# Reshaping a minibinder for a Streptomyces STAS domain protein

How does a small protein grip a surface that is part oily, part polar and part charged? This site on a STAS domain-containing protein from Streptomyces is mostly helical, with leucines, tryptophans and a methionine mixed among hydrogen-bonding and charged side chains. Covering nonpolar surface is generally rewarding, while stripping water from polar groups has a cost.

The target sequence: MPHADGLRVNMIADCDACAVVRVSGALDHAGEQFFRTTMGGHVDAGYRYVVLDCSALVYCNSRGLNCLLGLHWLLSRRRGRLLLACVGRRVLWMLEHTGSKEVLAVFPTVTRALASLPVAHRPTWPPPHPVSAGPGA

The starting minibinder, 81 residues long: PPTEEEIIKALKEFMKKIREATKKVKKLKKEGTEEAKKEIKELLEELKKMKVELARIPGADEERTKALDLLIKLLRLVKGN

Modelled complex:
């Protein structure tokens, strides 16, 4: 359910107005609407600080970059922040050479991104149970 | 704040500059001199500054996507030698 054409967008932690959202796969024309709708929903739900865990984001083209910039502006209007974490070298190259790192905040890890936020907004990281618990062990 | 019409006009101008730079880069890559490499770097820095300024203003998603596509293609052309 939380994906379209090889793009997955999963909230994996949250605390107060902060959400850590893992983006997996390809952020391109096929995933664009799903990304915008899903992240727009989180902003509408009141999240102001969004950390995108990009460790599994393997592809991002011009449409994907525009999605990230659009989310940046949406959060900025709500007096929030978009923070990109664990960006792979291919995507980082694009951000650097298009000048997008002047606009998008990029961090090497989720921990470092969370450290830039007030303590009250920092979810427990890593989450204590990233997968469903088994039947009563 | 600029109007959407003003943003679209600026993005169309940016796309024109990218297309002109792409033609120049193709010629300069054939030359292969240190002077040509320096000129390519200067062209890319100018386009990067324009992109950063335009990225500070939201709107015109379709034109913005087209401009980014052209810029990324140019960057791949430069990297590909």

Every structure and outcome here is a computational prediction, and none is a laboratory measurement. Each step changes the binder, starting from the running best, and is judged against that design.

1. What does I to T at position 72 do? In the starting design, this helix 3 isoleucine rests against the target's S62 and M94. The change is predicted to be very harmful, and it is dropped. The model finds no reliable placement for the binder. Threonine is smaller and more polar, so it probably makes a poor partner for the methionine.

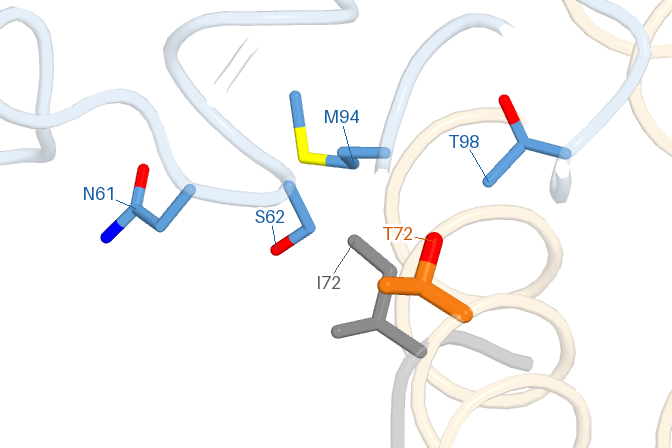
I to T at position 72, overlaid on the earlier pose near target N61, S62, M94 and T98, with the old side chain gray, the new one orange and target residues blue. In every panel, a dashed line is a polar contact in that particular model; the description keeps to bonds found in a majority of the models.

2. Does R to K at position 64 matter? This helix 3 arginine only grazes the target's N66. The variant is far more likely to bind, by the model, and becomes the running best. The lysine settles against N66, which also gains a hydrogen bond from binder D61, while binder K51 moves its hydrogen bond from target S100 to the H97 backbone. A slimmer side chain may let the binder sit differently, though the contacts do not fully explain so large a gain.

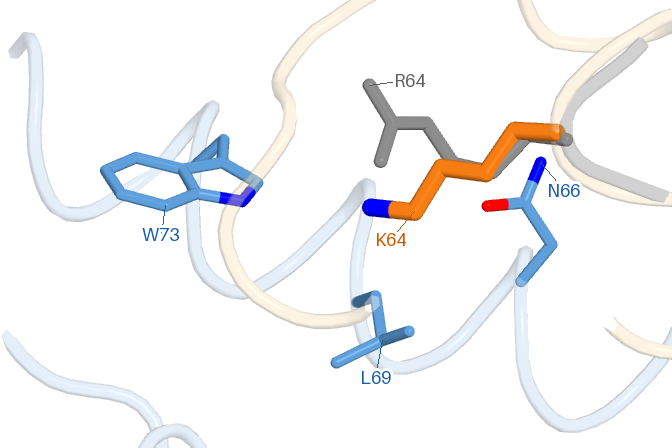
R to K at position 64, with target N66, L69 and W73.

3. What about I to L at position 57 with L to N at position 71? The loop isoleucine brushes target W73, and the helix 3 leucine lies against target T98. The pair underperforms badly in silico and is discarded. Position 57 stays marginal, while the asparagine nearly loses touch with T98. Lost nonpolar packing at 71 is the likelier cause, but the changes are not separated.

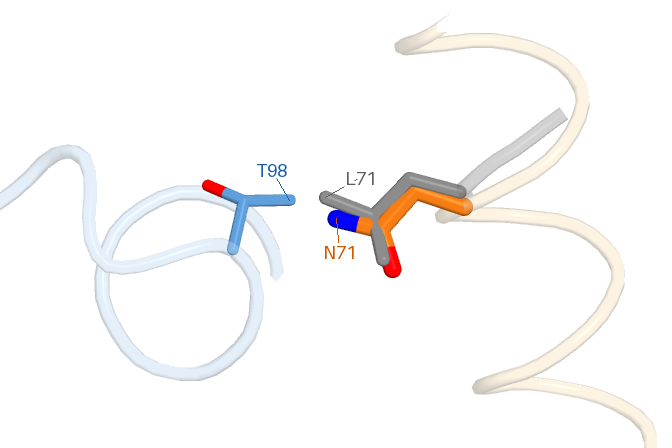
L to N at position 71, beside target T98.

4. How do K to F at position 51 and K to Y at position 79 fare? The first lysine, in helix 2, touches target T98 and hydrogen-bonds to the H97 backbone; the second, in helix 3, leans on target W93. Together the changes are computed to be favorable, and both enter the running best. The phenylalanine meets target L69, the tyrosine spans W93 and H97, and binder R56 gains a salt bridge to target E102. The rings plausibly cover nonpolar surface better than lysines do, though neither can claim the credit alone.

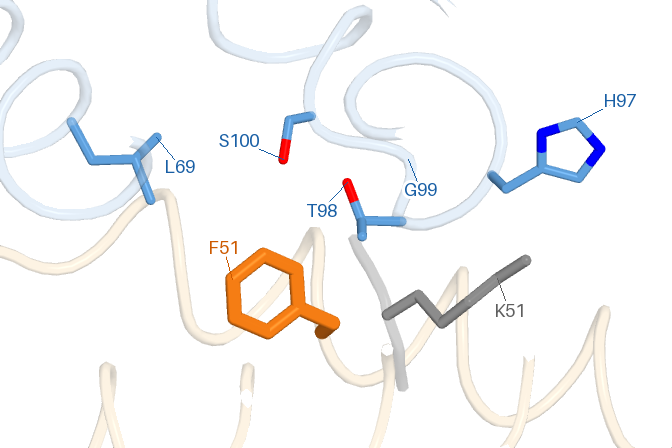
K to F at position 51, with target L69 and H97 through S100.

5. What follows from L to Y at position 68 and L to F at position 71? In helix 3, the first leucine contacts target S62, L65 and T98, and the second contacts T98. This variant outperforms the running best in silico and replaces it. The tyrosine lies across target S62, N66 and L69, and the new phenylalanine keeps T98. Binder F51 shifts from target L69 to L65, G99 and S100, suggesting that the larger rings fill the interface as a group.

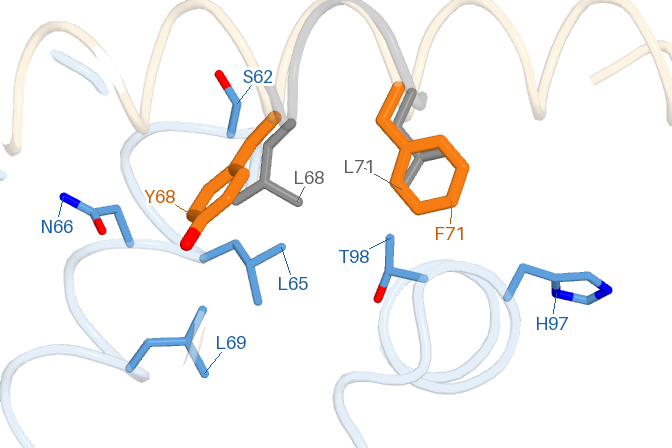
L to Y at position 68 and L to F at position 71, with target S62, L65, N66, L69, H97 and T98.

6. What happens with V to R at position 52 and Y to I at position 79? The helix 2 valine touches target G99 and E102, and the tyrosine touches target W93 and H97. The design is less likely to bind, by the model, and is set aside. The arginine forms a salt bridge with E102 but gives up G99, while the isoleucine keeps both of the tyrosine's partners. The charge pair may not repay the lost close fit against glycine.

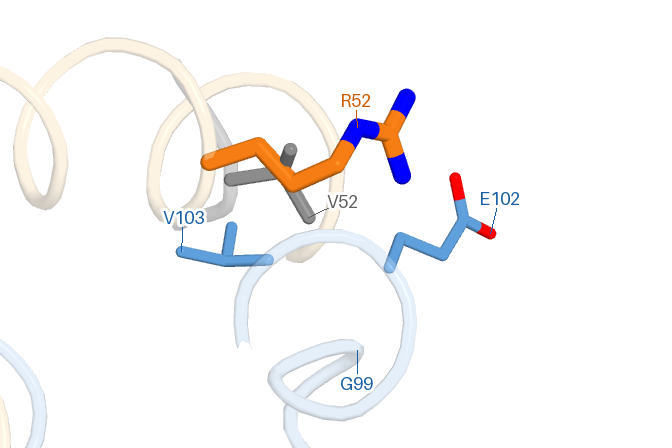
V to R at position 52, near target G99, E102 and V103.

7. How about K to F at position 64 with I to A at position 72? The lysine by now only skims target N66, while the isoleucine still sits against target S62 and M94. The combination is computed to be strongly unfavorable, so the running best stands. The phenylalanine reaches target N66 and L69, but the alanine hardly reaches M94. Together with step 1, this points to lost bulk at 72.

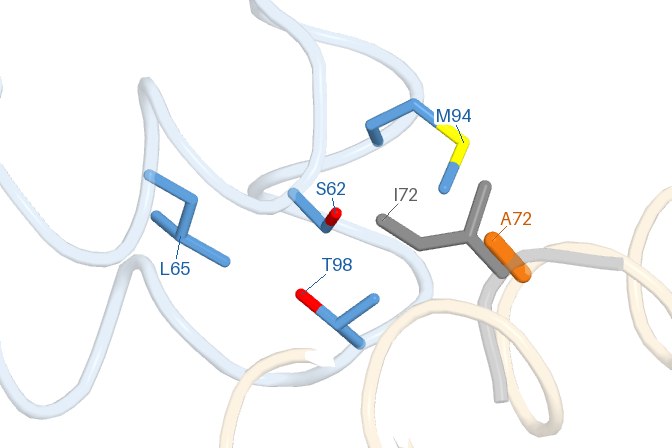
I to A at position 72, with target S62, L65, M94 and T98.

8. What comes of P to R at position 58 and D to F at position 61? The loop proline touches target W73, and the helix 3 aspartate has a salt bridge to target R36 and a hydrogen bond to N66. The pair is predicted to be harmless but no real improvement, and is not kept. The arginine retains W73, while the phenylalanine spreads over target E32, R63, N66 and C67, with a backbone hydrogen bond to N66. New packing may roughly offset the lost salt bridge.

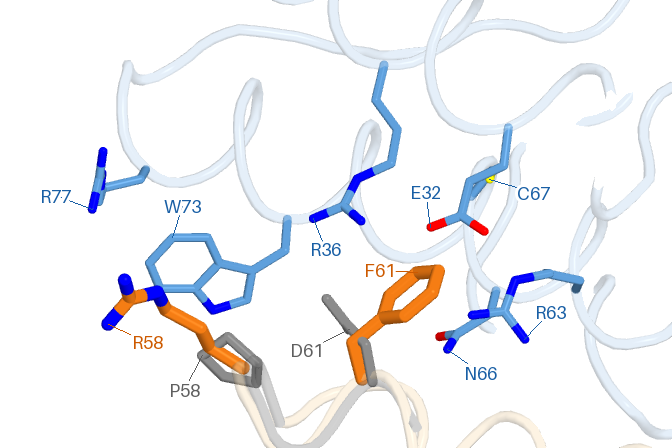
D to F at position 61 and P to R at position 58, with target E32, R36, R63, N66, C67 and W73.

9. What is the effect of F to I at both positions 51 and 71? The ring at 51 contacts target L65, T98, G99 and S100, and the ring at 71 shares T98. The variant is far less likely to bind, by the model, and is rejected. Each isoleucine makes only glancing contact with T98. Being nonpolar is apparently not enough here without the reach or flat shape of the rings.

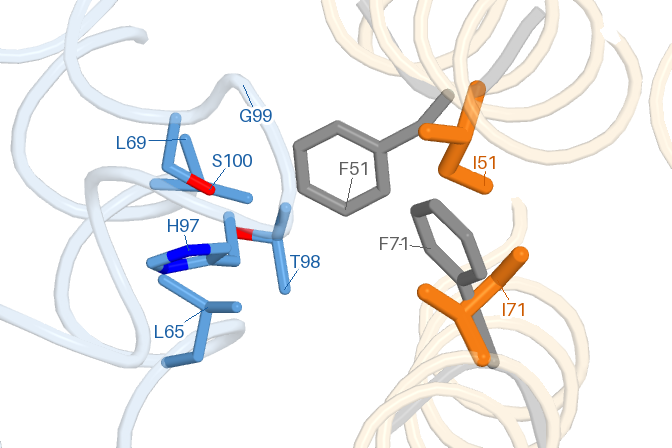
F to I at positions 51 and 71, with target L65, L69 and H97 through S100.

10. Does D to R at position 61, a charge reversal, shift the balance? The aspartate pairs with target R36 and hydrogen-bonds to N66. The variant performs about the same in silico, leaving the running best in place. The arginine finds a salt bridge with target E32 but sits near the positive charges of target R36 and R63. Attraction and repulsion may be cancelling.

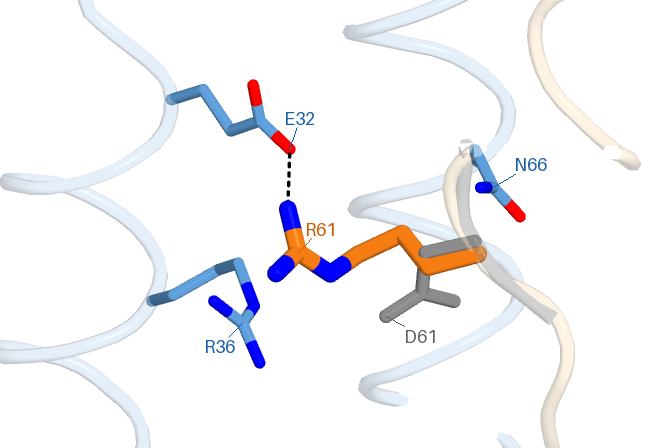
D to R at position 61, among target E32, R36 and N66.

11. Where do F to D at position 51 and T to R at position 65 lead? The phenylalanine covers target L65 and T98 through S100, and the helix 3 threonine touches target R63. The changes are predicted to be severely harmful and are dropped. No dependable bound arrangement emerges. Burying an aspartate in place of a ring could be responsible, as could bringing an arginine up to R63.

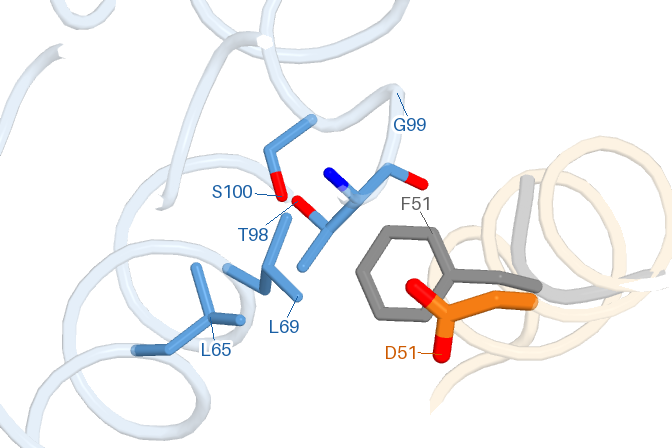
F to D at position 51, overlaid on the earlier pose with target L65, L69 and T98 through S100.

12. What does Y to E at position 79 do alone? The tyrosine lies against target W93 and H97. The change is computed to be about neutral and is not adopted. The glutamate keeps W93 and lets go of H97. This ring seems dispensable, which hints that position 51 matters more in step 4, and position 52 in step 6.

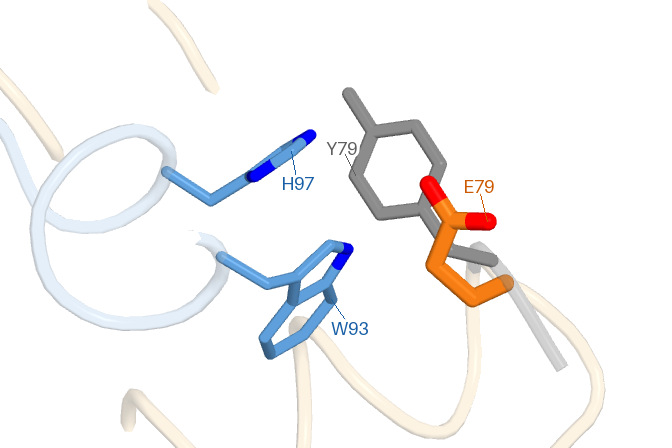
Y to E at position 79, beside target W93 and H97.

13. How does the binder take T to E at position 65 with L to Y at position 75? The threonine meets target R63, and the helix 3 leucine nestles among target W93, H97 and T98. The variant greatly underperforms in silico and is discarded. The model cannot place it with any certainty, so there are no new contacts to read. Tyrosine may be too large for the leucine's space, though the glutamate could also be at fault.

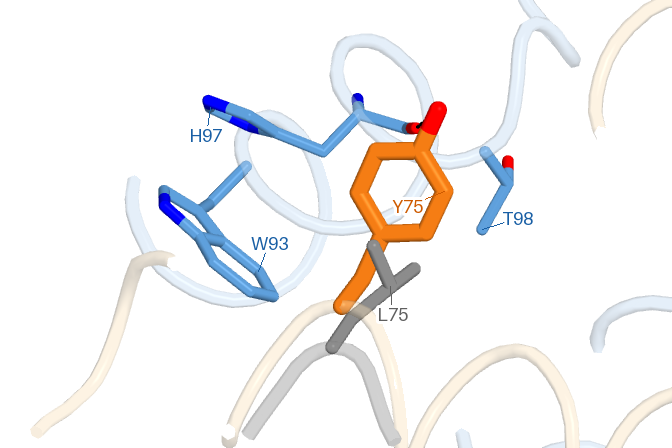
L to Y at position 75, with target W93, H97 and T98.

14. What about R to K at position 56 and Y to D at position 79? The helix 2 arginine hydrogen-bonds to the backbone of target E102, and the tyrosine contacts target W93 and H97. The design is about as likely to bind, by the model, and the running best stays. The lysine merely brushes target W73 and V103, and the aspartate holds only W93. Neither lost interaction appears essential.

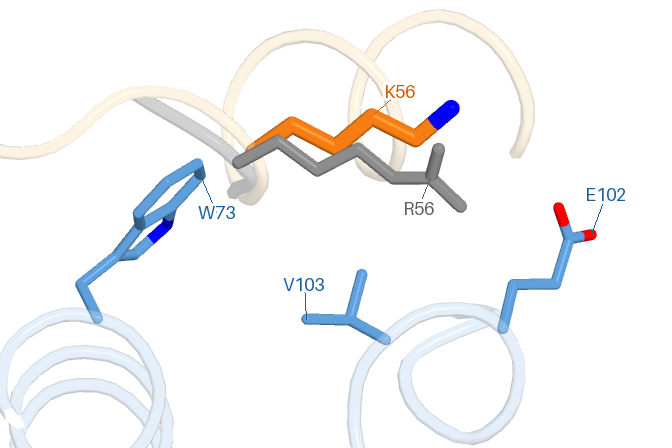
R to K at position 56, near target W73, E102 and V103.

15. What results from I to V at position 72 and N to F at position 81? The isoleucine touches target S62 and M94, and the terminal asparagine touches target W93. The pair is computed to be highly unfavorable and is not kept. The valine retains M94 but loses S62, while the phenylalanine stays on W93 and binder R76 leaves it. Trimming position 72 by even one carbon may be costly, in line with steps 1 and 7, but the new ring could contribute.

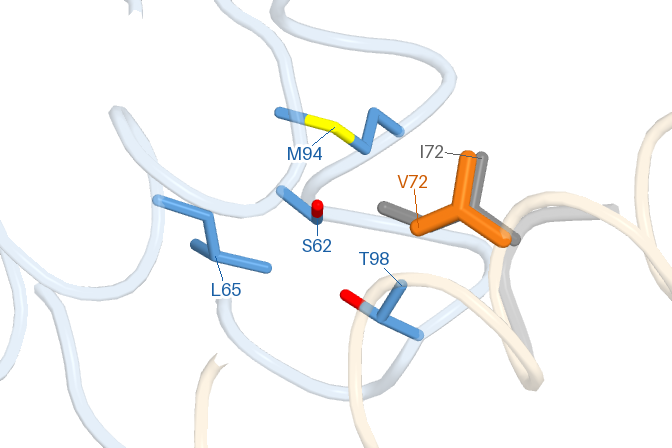
I to V at position 72, with target S62, L65, M94 and T98.

16. How do F to W at position 51 and L to Q at position 75 play out? The phenylalanine sits against target L65 and T98 through S100, and the leucine against target W93, H97 and T98. They are predicted to be very harmful together, and neither is retained. The tryptophan keeps T98 and hydrogen-bonds to S100 but loses L65 and G99. The glutamine hydrogen-bonds to the H97 backbone but loses T98. The added hydrogen bonds seemingly cannot make up for poorer nonpolar fit.

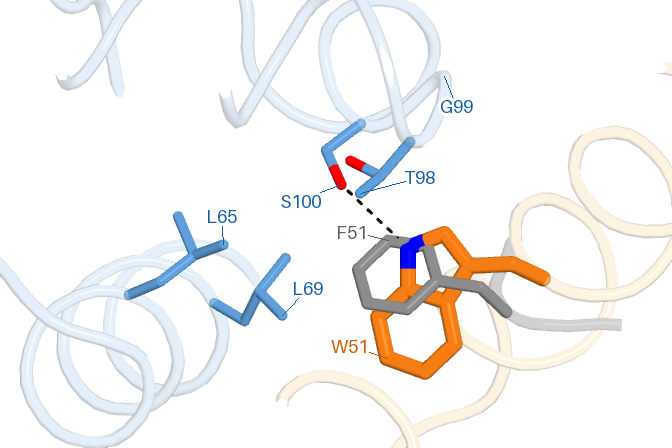
F to W at position 51, with target L65, L69 and T98 through S100.

17. Does N to A at position 81 make a difference? This asparagine at the binder's tip rests on target W93. The change is predicted to be harmless, with no clear gain, so the running best is unchanged. Alanine also touches W93, suggesting that the amide group adds little.

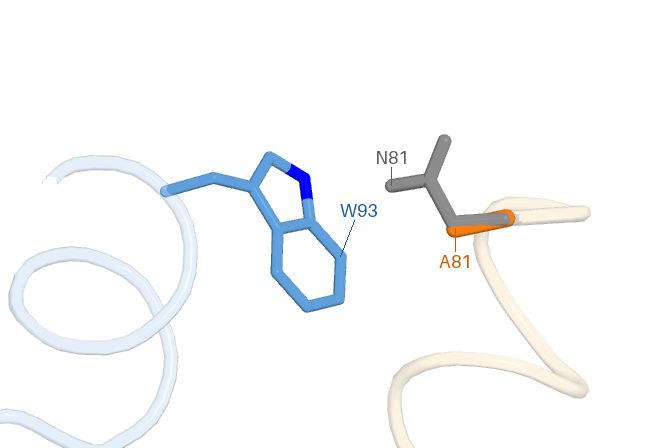
N to A at position 81, beside target W93.

18. What do F to Q at position 51 and F to I at position 71 bring? Both rings contact target T98, and the one at 51 also reaches L65, G99 and S100. The variant is much less likely to bind, by the model, and is dropped. The glutamine offers just a hydrogen bond to the T98 backbone, and the isoleucine makes no lasting contact. As in step 9, lost aromatic packing is the probable reason.

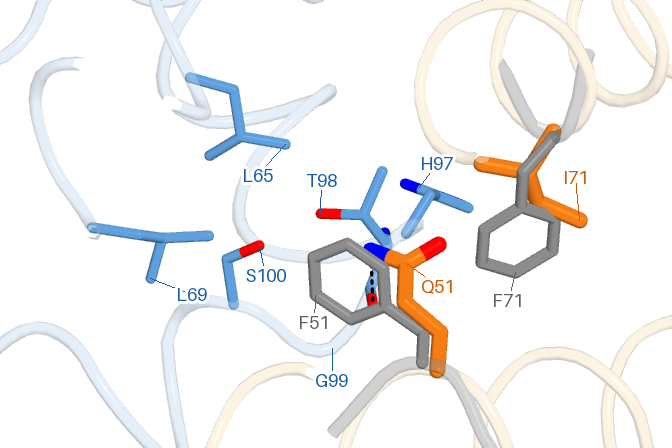
F to Q at position 51 and F to I at position 71, with target L65, L69 and H97 through S100.

The best design overall is the one from step 5, which far outperforms the start in silico and has a confidently predicted interface. It carries K to F at position 51, R to K at position 64, L to Y at position 68, L to F at position 71 and K to Y at position 79.

Its sequence: PPTEEEIIKALKEFMKKIREATKKVKKLKKEGTEEAKKEIKELLEELKKMFVELARIPGADEEKTKAYDLFIKLLRLVYGN

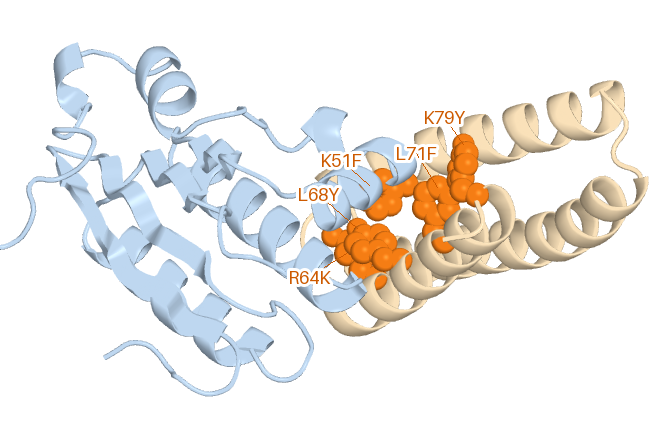
The final complex, with the target pale blue, the binder pale orange and side chains that differ from the start as orange spheres.

For this target, the predictions favor a closely fitted, largely nonpolar center. Phenylalanines at binder positions 51 and 71 meet target T98, and a tyrosine at 68 lies along target S62, N66 and L69. An isoleucine at 72 fits against target S62 and M94, and a leucine at 75 sits among target W93, H97 and T98. Of these positions, only 72 is tested alone, so the case for the others rests on paired changes. Nearby, the model strongly prefers lysine to arginine at 64, for unclear reasons.

The edges look more forgiving: binder positions 56, 58, 61, 79 and 81 each accept some substitution with little predicted effect. The changes to avoid, by these predictions, are shrinking 72, replacing the phenylalanines with shorter or polar side chains, and trading central packing for hydrogen bonds. Tryptophan at 51, tyrosine at 75, arginine at 52 and a charge at 65 also deserve caution, since each appears only in a pair computed to be unfavorable.